Target, a phage N-6-adenine-methyltransferase from Hyphomicrobiales: MSGFIHAANSNEPGPRVYQPKFSGDNEWYTPARYVEMAREVMGAIDTDPASNATAQRTVRAATYYTAETNGLDKDWHGKVWMNPPYSRDLMPRFASKLISEYRSGRVTEAIVLTNNATDTAWFASLFDSAGAFCFTRGRIRFESPTKRNGGTLQMGQVFTYFGDKPARFYSVFSEIGHCMYAAMPAQQLTVAA

Starting binder, a 122-residue nanobody (VHH): EVQLVESGGGLVQPGRSLTLSCAASGFTVGPYNMGWYRQAPGKQRELVALIVGGPTPYADSVKGRFTISRDNAKNSIYLQMNSLRPEDTALYYCAKIRYLSRLGIDDKGNYWGQGTQVTVSS

Structure prediction before any mutation:
């Protein structure tokens, strides 16, 4: 993610799970609005696998994991909200873990907030496995406990939906962006059981 | 809790039409991926029509003849089957589909009805 003035630290102004803690200047949090939209779609948030105590003031997951407890080593369950760490090392691992937990059935629904880095392997894996998407119209203004005006990332954001209610996701998230359903290739329609 | 009850099957002559109904209880059909499957004797069960919030794809063997629809007020989905052929003879199932992505459907986790028989013969 080079090419913007602050790219030296890999464009990770959002919440972090596995990086050293900063006193207030590199931790950016999803505004409550978007978390509440996710809760509206899923009905609950059971697991936030990439979180901290500050993020939980908004997310209020039944179970959450932090850099110290390491969500990659835990079973996730139920309805998942995830804004994973935006690092080259961790993003692919959290993406892969979510897909595995969803395919195992332990995770029944998920909404994942990421950059729209469509050229990466981890984005392709999320895109391949999801049922619906929302590419934000405009950029999310993330919040900081220490900075007054929030901040935006160099790229737009995408919410990726895993679950069996893609029409509900579409209806709720269409207010903030361009929503799309996954389309199954026609040749695969004849495969059953 | 989740229940799907199919009806509308029967014995019909080739070229005729039938409408299958699937009444759902325990959930509302509107936000969910739903589909019709069929299983002919000695064959694997196959998806014939899918309805989601977006496209309604059909199996090639039924495209142009079958139409899937949803009525949220009656909490039901339907399969209109026109120009029936003997090869459409099968047990038809309504399903609530758990796993759908651009890579395909995984039937694990589907909820199924008991099926309604369609027999097309002279």
């Amino acid at each position: 993610m080079s090419g913007f003035i602050h790219a030296a630290n890999s464009n990770e102004p959002g919440p972090r799970v596995y990086q050293p803690k900063f006193s207030g200047d590199n931790e950016w949090y999803t505004p409550a609005r978007y978390v509440e939209m996710a809760r509206e779609v899923m009905g609950a948030i059971d697991t936030d696998p990439a979180s901290n105590a500050t993020a939980q003031r908004t997310v209020r997951a039944a179970t959450y994991y932090t850099a110290e407890t390491n969500g990659l080593d835990k079973d996730w369950h139920g309805k998942v909200w995830m804004n994973p760490p935006y690092s080259r090392d961790l993003m692919p691992r959290f993406a892969s873990k979510l897909i595995s937990e969803y395919r195992s059935g332990r995770v029944t629904e998920a909404i994942v907030l990421t950059n729209n880095a469509t050229d990466t392997a981890w984005f392709a894996s999320l895109f391949d496995s999801a049922g619906a998407f929302c590419f934000t119209r405009g950029r999310i203004r993330f919040e900081s406990p220490t900075k007054r005006n929030g901040g935006t990332l160099q790229m737009g954001q995408v919410f990726t939906y895993f679950g069996d209610k893609p029409a509900r996701f579409y209806s709720v998230f269409s207010e903030i962006g361009h929503c799309m359903y996954a389309a199954m290739p026609a040749q695969q329609l004849t495969v059953a059981a | 809790e989740v229940q799907l009850v199919e009806s509308g099957g029967g014995l019909v002559q080739p070229g005729r039409s039938l409408t299958l109904s699937c009444a759902a209880s325990g959930f509302t059909v509107g936000p969910y991926n739903m589909g019709w499957y069929r299983q002919a004797p000695g064959k694997q069960r196959e998806l014939v029509a899918l309805i989601v919030g977006g496209p309604t794809p059909y199996a090639d063997s039924v495209k142009g003849r079958f139409t899937i629809s949803r009525d949220n007020a009656k909490n039901s989905i339907y399969l209109q089957m026109n120009s029936l052929r003997p090869e459409d003879t099968a047990l038809y199932y309504c399903a609530k589909i758990r796993y759908l992505s651009r890579l395909g459907i995984d039937d694990k986790g589907n909820y199924w009805g008991q099926g309604t028989q369609v027999t097309v013969s002279s």

Residues are numbered sequentially along each chain, without an antibody numbering scheme. All structures and outcomes here were computed rather than measured, and real binding may differ from these predictions.

In the starting model, the binder's CDR3 reached the target's helical residues Y102 and F127 to S129, along with D164 in a target loop. CDR1 lay against target D164 to P166, while binder L47 in the framework and P57 in CDR2 rested on target L189. Each variant was made from, and compared with, the best design so far, called the incumbent.

## Variant 1: P31K and Y99M

P31K in CDR1, together with Y99M in CDR3, came out behind the starting design in the prediction. Binder P31 had rested against target K165, and binder Y99 had lain on target Y102 and hydrogen-bonded to its backbone. The variant could not be placed reliably. Lysine may have been repelled by target K165, and methionine lacks tyrosine's ring and hydroxyl, so either mutation could have been responsible.

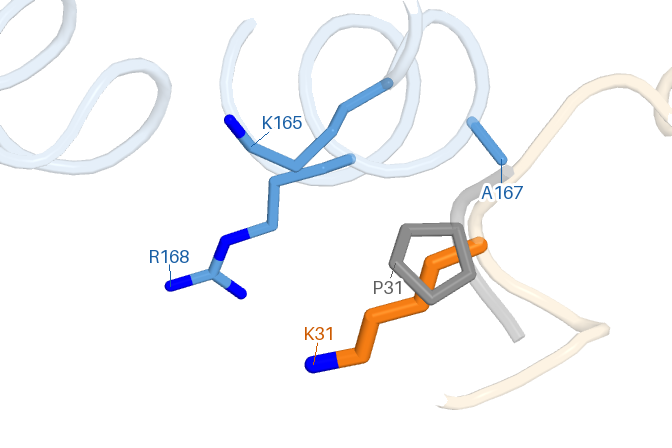
P31K beside target K165, A167 and R168, with the old side chain in gray, the new one in orange and target residues in blue. Each close-up shows one of several predicted models, with close polar atoms joined by dashes; the discussion ignores those that don't recur across predictions.

## Variant 2: I97V and S101I

The CDR3 mutations I97V and S101I were predicted to destabilize the complex severely. Binder I97 had only grazed target D164, whereas binder S101 had hydrogen-bonded to the backbone of target D128 and sat against S129. No dependable binding geometry emerged. Replacing a small polar residue with a branched hydrophobic one was a plausible cost, but the pair did not separate it from the effect of I97V.

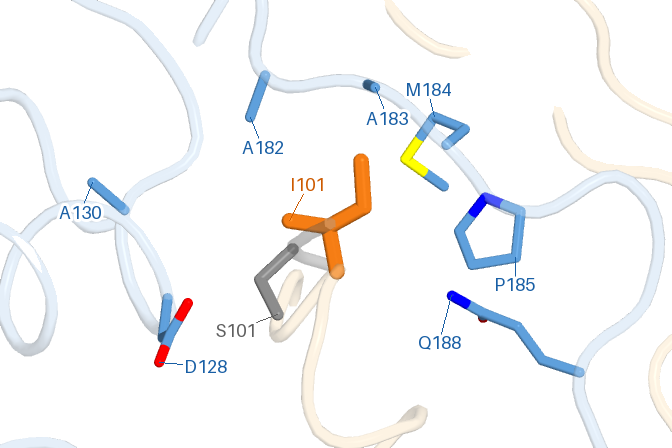
S101I with target D128, A130, A182 to P185 and Q188.

## Variant 3: K96Y and R102I

With K96Y and R102I in CDR3, the nanobody was expected to be a much weaker binder. Binder K96 had formed a salt bridge with target D164, and binder R102 had formed one with target D128 while also leaning on F127. The variant's position on the target was uncertain. Neither replacement carries a charge, so losing the partners for these aspartates was the likely cause.

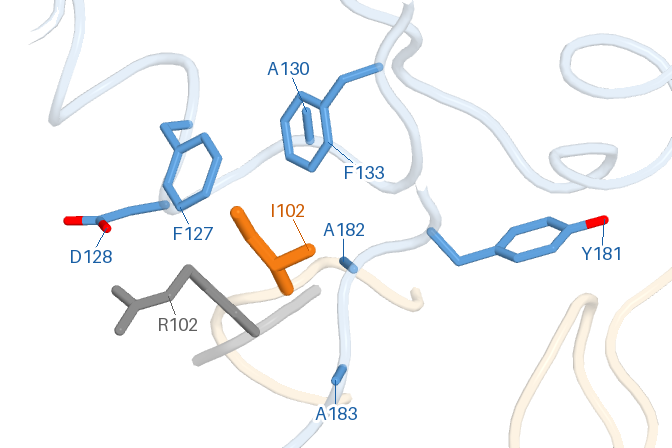
R102I, laid onto the incumbent's pose, near target F127, D128, A130, F133 and Y181 to A183.

## Variant 4: Y32W and G104D

Combining Y32W in CDR1 with G104D in CDR3 put the design far behind in the prediction. Binder Y32 had lain against target D164 and K165, and binder G104 had just brushed target Q188. The model offered no trustworthy arrangement for the variant. Tryptophan may have been too bulky, or CDR3 may have needed the backbone freedom of glycine.

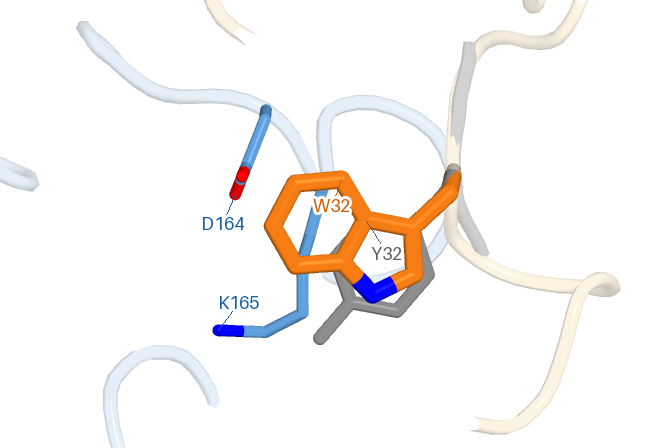
Y32W, superimposed on the incumbent's pose, beside target D164 and K165.

## Variant 5: A59T

A59T in CDR2 left the predicted stability essentially unchanged. Both alanine and threonine made only glancing contact with target L189, suggesting that this position on the rim had room for a larger side chain but little use for it. The mutation was not kept.

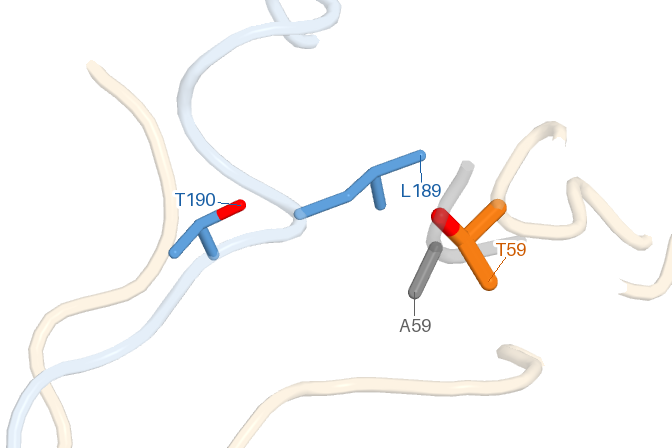
A59T near target L189 and T190.

## Variant 6: L100I and L103P

A large destabilization was predicted for L100I with L103P, both in CDR3. Binder L100 had lightly touched target A130 and G131, and binder L103 had pressed against target D128. The new contacts could not be read with confidence. Proline restricts the backbone and lacks an amide hydrogen, so it may have distorted the stretch facing target D128, though the altered branching at binder position 100 could also have contributed.

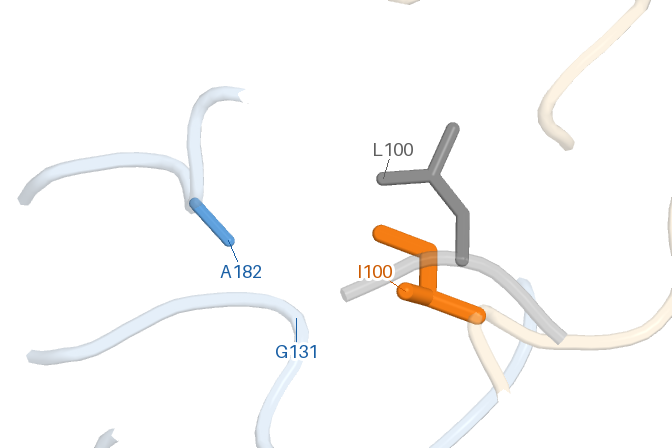
L100I, laid onto the incumbent's pose, with target G131 and A182.

## Variant 7: R102I

On its own, R102I in CDR3 came out far behind in the prediction. The arginine had lain against target F127 and D128 and paired with the latter's charge, and without it no reliable pose was found. Isoleucine offers hydrophobic surface but neither arginine's reach nor its charge. This mutation was therefore enough to produce a loss like that of variant 3, leaving the effect of K96Y unknown.

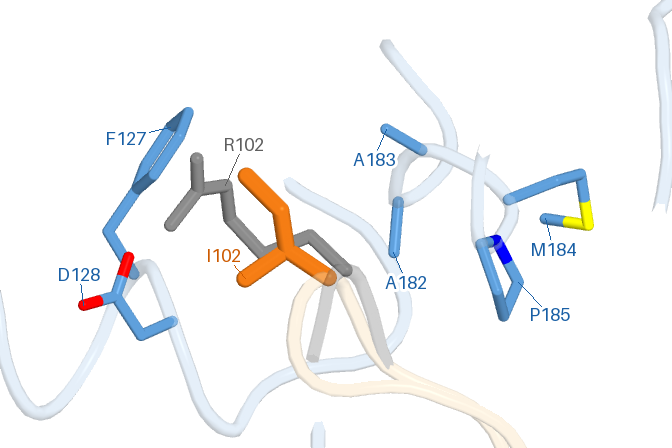
R102I with target F127, D128 and A182 to P185.

## Variant 8: R98M

The CDR3 mutation R98M was expected to give a weaker binder. Binder R98 had only skimmed target Y102 and the loop residues G105, V107, T108, G163 and D164, and the methionine variant was not placed with confidence. Such light contacts did not clearly explain the loss. Arginine's charge may have suited the nearby backbone carbonyls and the acidic target D164.

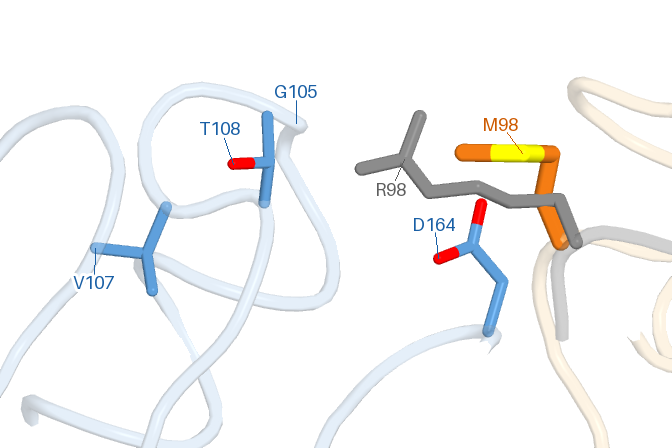
R98M among target G105, V107, T108 and D164.

## Variant 9: D107S

D107S in CDR3 came out level with the incumbent in the prediction. Neither aspartate nor serine held a consistent contact with the target. Elsewhere, binder R98 settled against target Y102, but this brought no clear benefit, and the mutation was set aside.

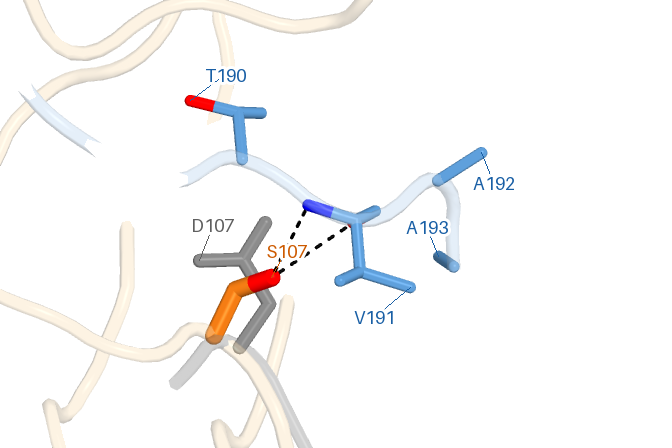
D107S shown with target T190 to A193.

## Variant 10: N33F

Predicted binding was about the same with N33F in CDR1. Phenylalanine rested on target P166, as asparagine had. Binder V52 also closed on target Y181, and binder R98 gained contact with target Y102 and a hydrogen bond to the backbone of target T108. These added contacts did not amount to a better design, so binder N33 stayed.

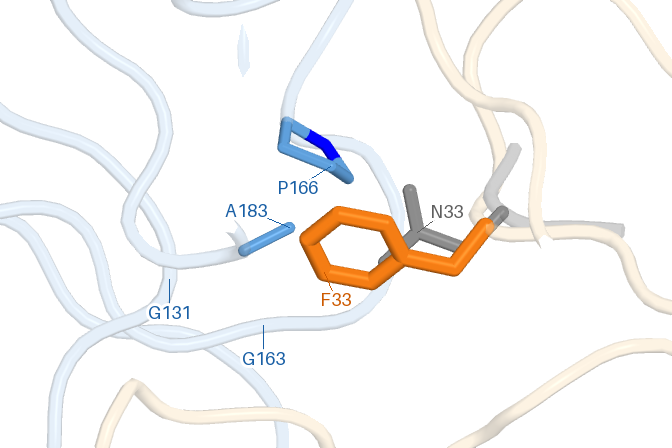
N33F with target G131, G163, P166 and A183.

## Variant 11: Y58S

Y58S in CDR2 was predicted neither to stabilize nor to destabilize the complex appreciably. Tyrosine and serine each scarcely reached target L189, so the aromatic ring probably contributed little to the interface. The starting design remained the incumbent.

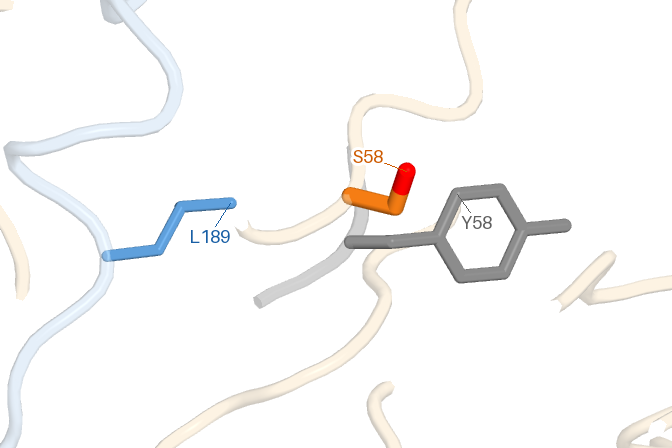
Y58S near target L189.

## Variant 12: Y32N

Y32N in CDR1 fell behind in the prediction. The tyrosine had covered target D164 and K165, whereas the asparagine variant had no well-defined placement. A shorter polar side chain probably could not supply the same flat surface against this target loop. Tryptophan had also been part of a losing variant, though alongside G104D, so it remained unclear whether another aromatic residue could serve.

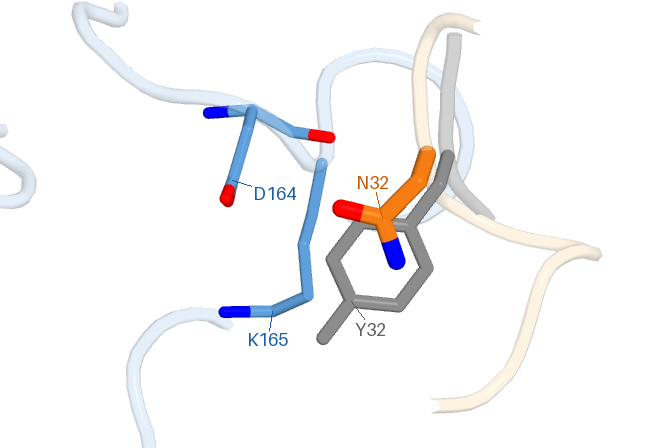
Y32N beside target D164 and K165.

## Variant 13: L100V

L100V in CDR3 was predicted to stabilize the complex, and this variant became the incumbent. Valine kept leucine's faint contact with target A130 and G131, while binder P55 came to rest on target Y181. The local contacts did not explain the gain. One possibility is that the smaller side chain let the nanobody sit closer to the target strand bearing Y181.

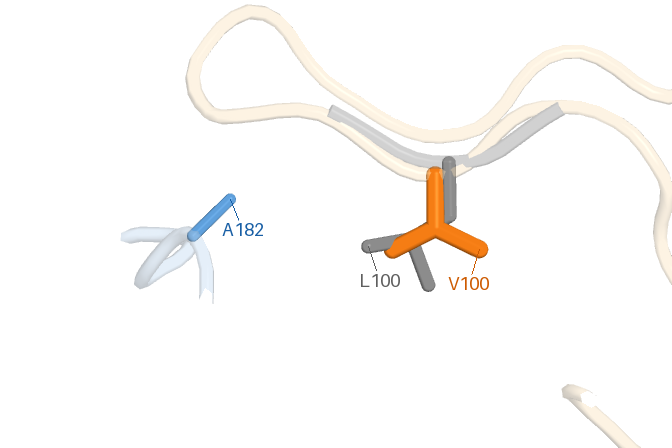
L100V next to target A182.

## Variant 14: R102A

Adding R102A to CDR3 of the L100V incumbent gave what was expected to be a far weaker binder. Alanine could not reproduce the salt bridge to target D128, had little surface to offer target F127, and left the pose unresolved. With isoleucine and alanine both faring so poorly, the likely problem was the loss of arginine's length and charge, rather than the shape of either replacement.

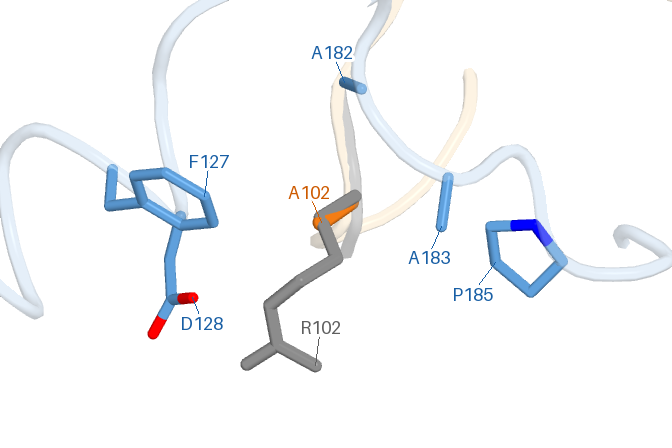
R102A with target F127, D128, A182, A183 and P185.

## Variant 15: S101I

S101I in CDR3 was predicted to destabilize the complex relative to the L100V incumbent. Isoleucine stayed against target S129 and reached A130, but lost serine's hydrogen bond to the backbone of target D128. New backbone-to-backbone hydrogen bonds joined binder R102 to target A130 and binder L103 to target D128, apparently without making up for the serine. The loss in variant 2 had been larger, but that design also carried I97V and still had leucine at binder position 100.

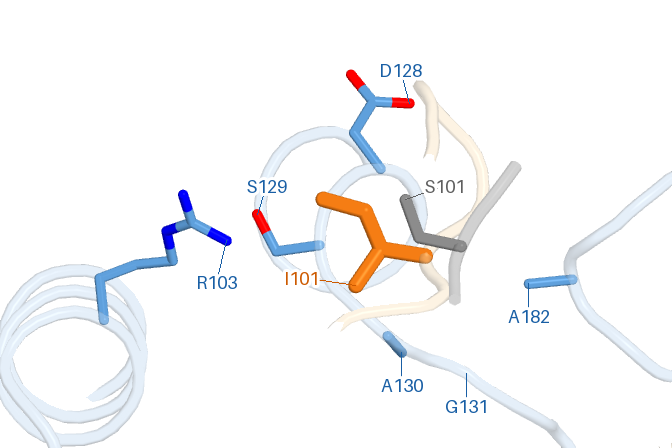
S101I with target R103, D128 to G131 and A182.

## Variant 16: P31D

P31D in CDR1 came out ahead in the prediction and was carried forward with L100V. Where proline had rested on target K165, aspartate lay against target R168. Elsewhere, binder K108 lost a hydrogen bond to the backbone of target R103. A negative charge plausibly suited the basic patch formed by target K165 and R168, although no salt bridge was modelled. That reading also fits the setback with lysine here in variant 1, where Y99M clouded the comparison.

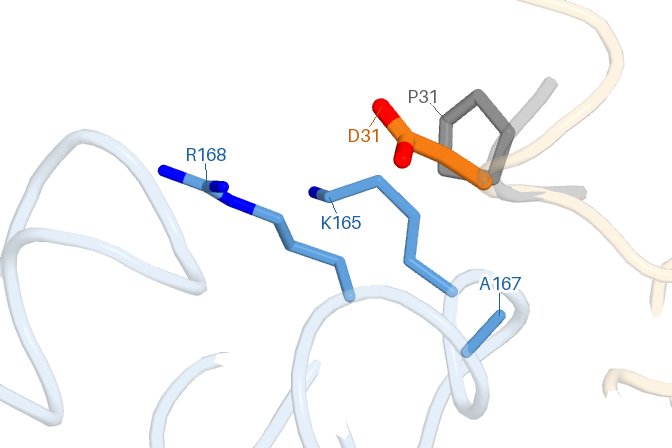
P31D beside target K165, A167 and R168.

## Variant 17: V52Y and P57V

With V52Y and P57V in CDR2, the nanobody was expected to be a stronger binder, and both mutations were kept. Binder V52 had hardly reached target Y181, but tyrosine spread over target Y181, A182 and M184 and hydrogen-bonded to the backbone of A182. Binder V57 retained proline's contact with target L189 and added M184. Fuller coverage of this largely hydrophobic stretch probably explained the gain, though neither mutation was tested alone. Binder K108 also regained its hydrogen bond to the backbone of target R103, while binder D31 lost its contact with target R168.

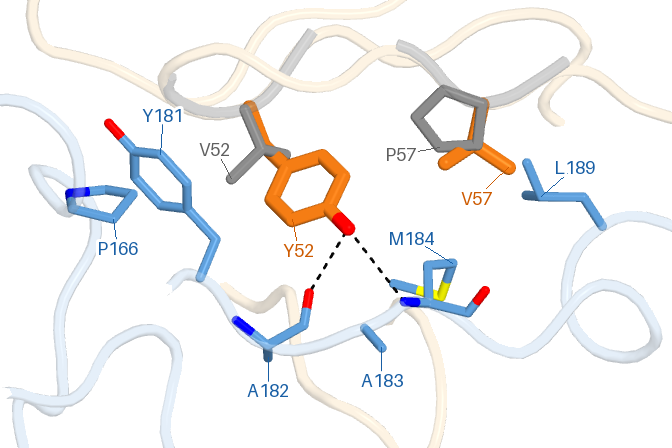
V52Y and P57V with target P166, Y181 to M184 and L189.

## The resulting design

The best design overall was variant 17, carrying P31D, V52Y, P57V and L100V: EVQLVESGGGLVQPGRSLTLSCAASGFTVGDYNMGWYRQAPGKQRELVALIYGGPTVYADSVKGRFTISRDNAKNSIYLQMNSLRPEDTALYYCAKIRYVSRLGIDDKGNYWGQGTQVTVSS

It came out far ahead of the starting design in the prediction, and its interface was modelled with moderate confidence.

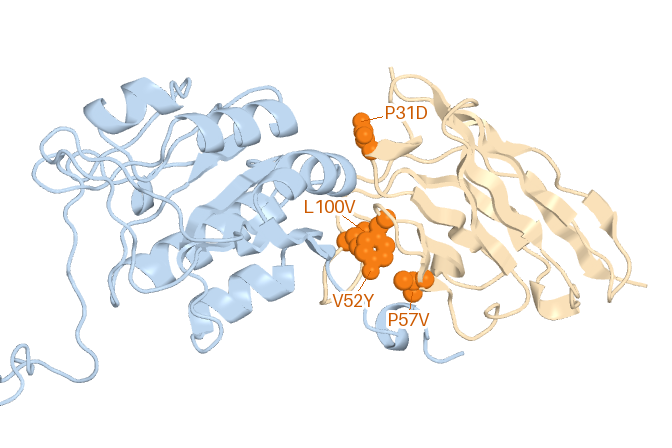
The whole final complex, with the target in pale blue, the binder in pale orange and the side chains that differ from the start as orange spheres.

## What this target wants from a binder

The predictions favored a CDR3 that met the target's helical F127 to S129 patch with charge and hydrogen bonding. The clearest preference was for binder R102, paired with target D128, next to a small polar residue, binder S101, bonding to the target backbone. In the final model, binder K96 and D106 formed salt bridges with target D164 and R103, respectively, and binder R98, Y99 and K108 hydrogen-bonded to the backbone of target V107, Y102 and R103. Of these supporting residues, only binder R98 was tested alone, and arginine was preferred to methionine.

Across target Y181 to L189, the predictions favored aromatic and compact hydrophobic side chains: binder Y52 and V57 as a pair, with L47, P55 and I105 alongside. Valine was preferred to leucine at binder position 100, where it ended up against target M184. In CDR1, tyrosine beat asparagine at position 32, and aspartate beat proline at position 31, near the target's basic patch, although its direct contact did not persist.

The changes to avoid, on this computed evidence, were putting nonpolar residues in place of binder R102, R98 or S101, and removing the ring of binder Y32. Proline at binder position 103 and aspartate at 104 were suspect, but appeared only in double mutants. The substitutions tried at binder positions 33, 58, 59 and 107 made little predicted difference.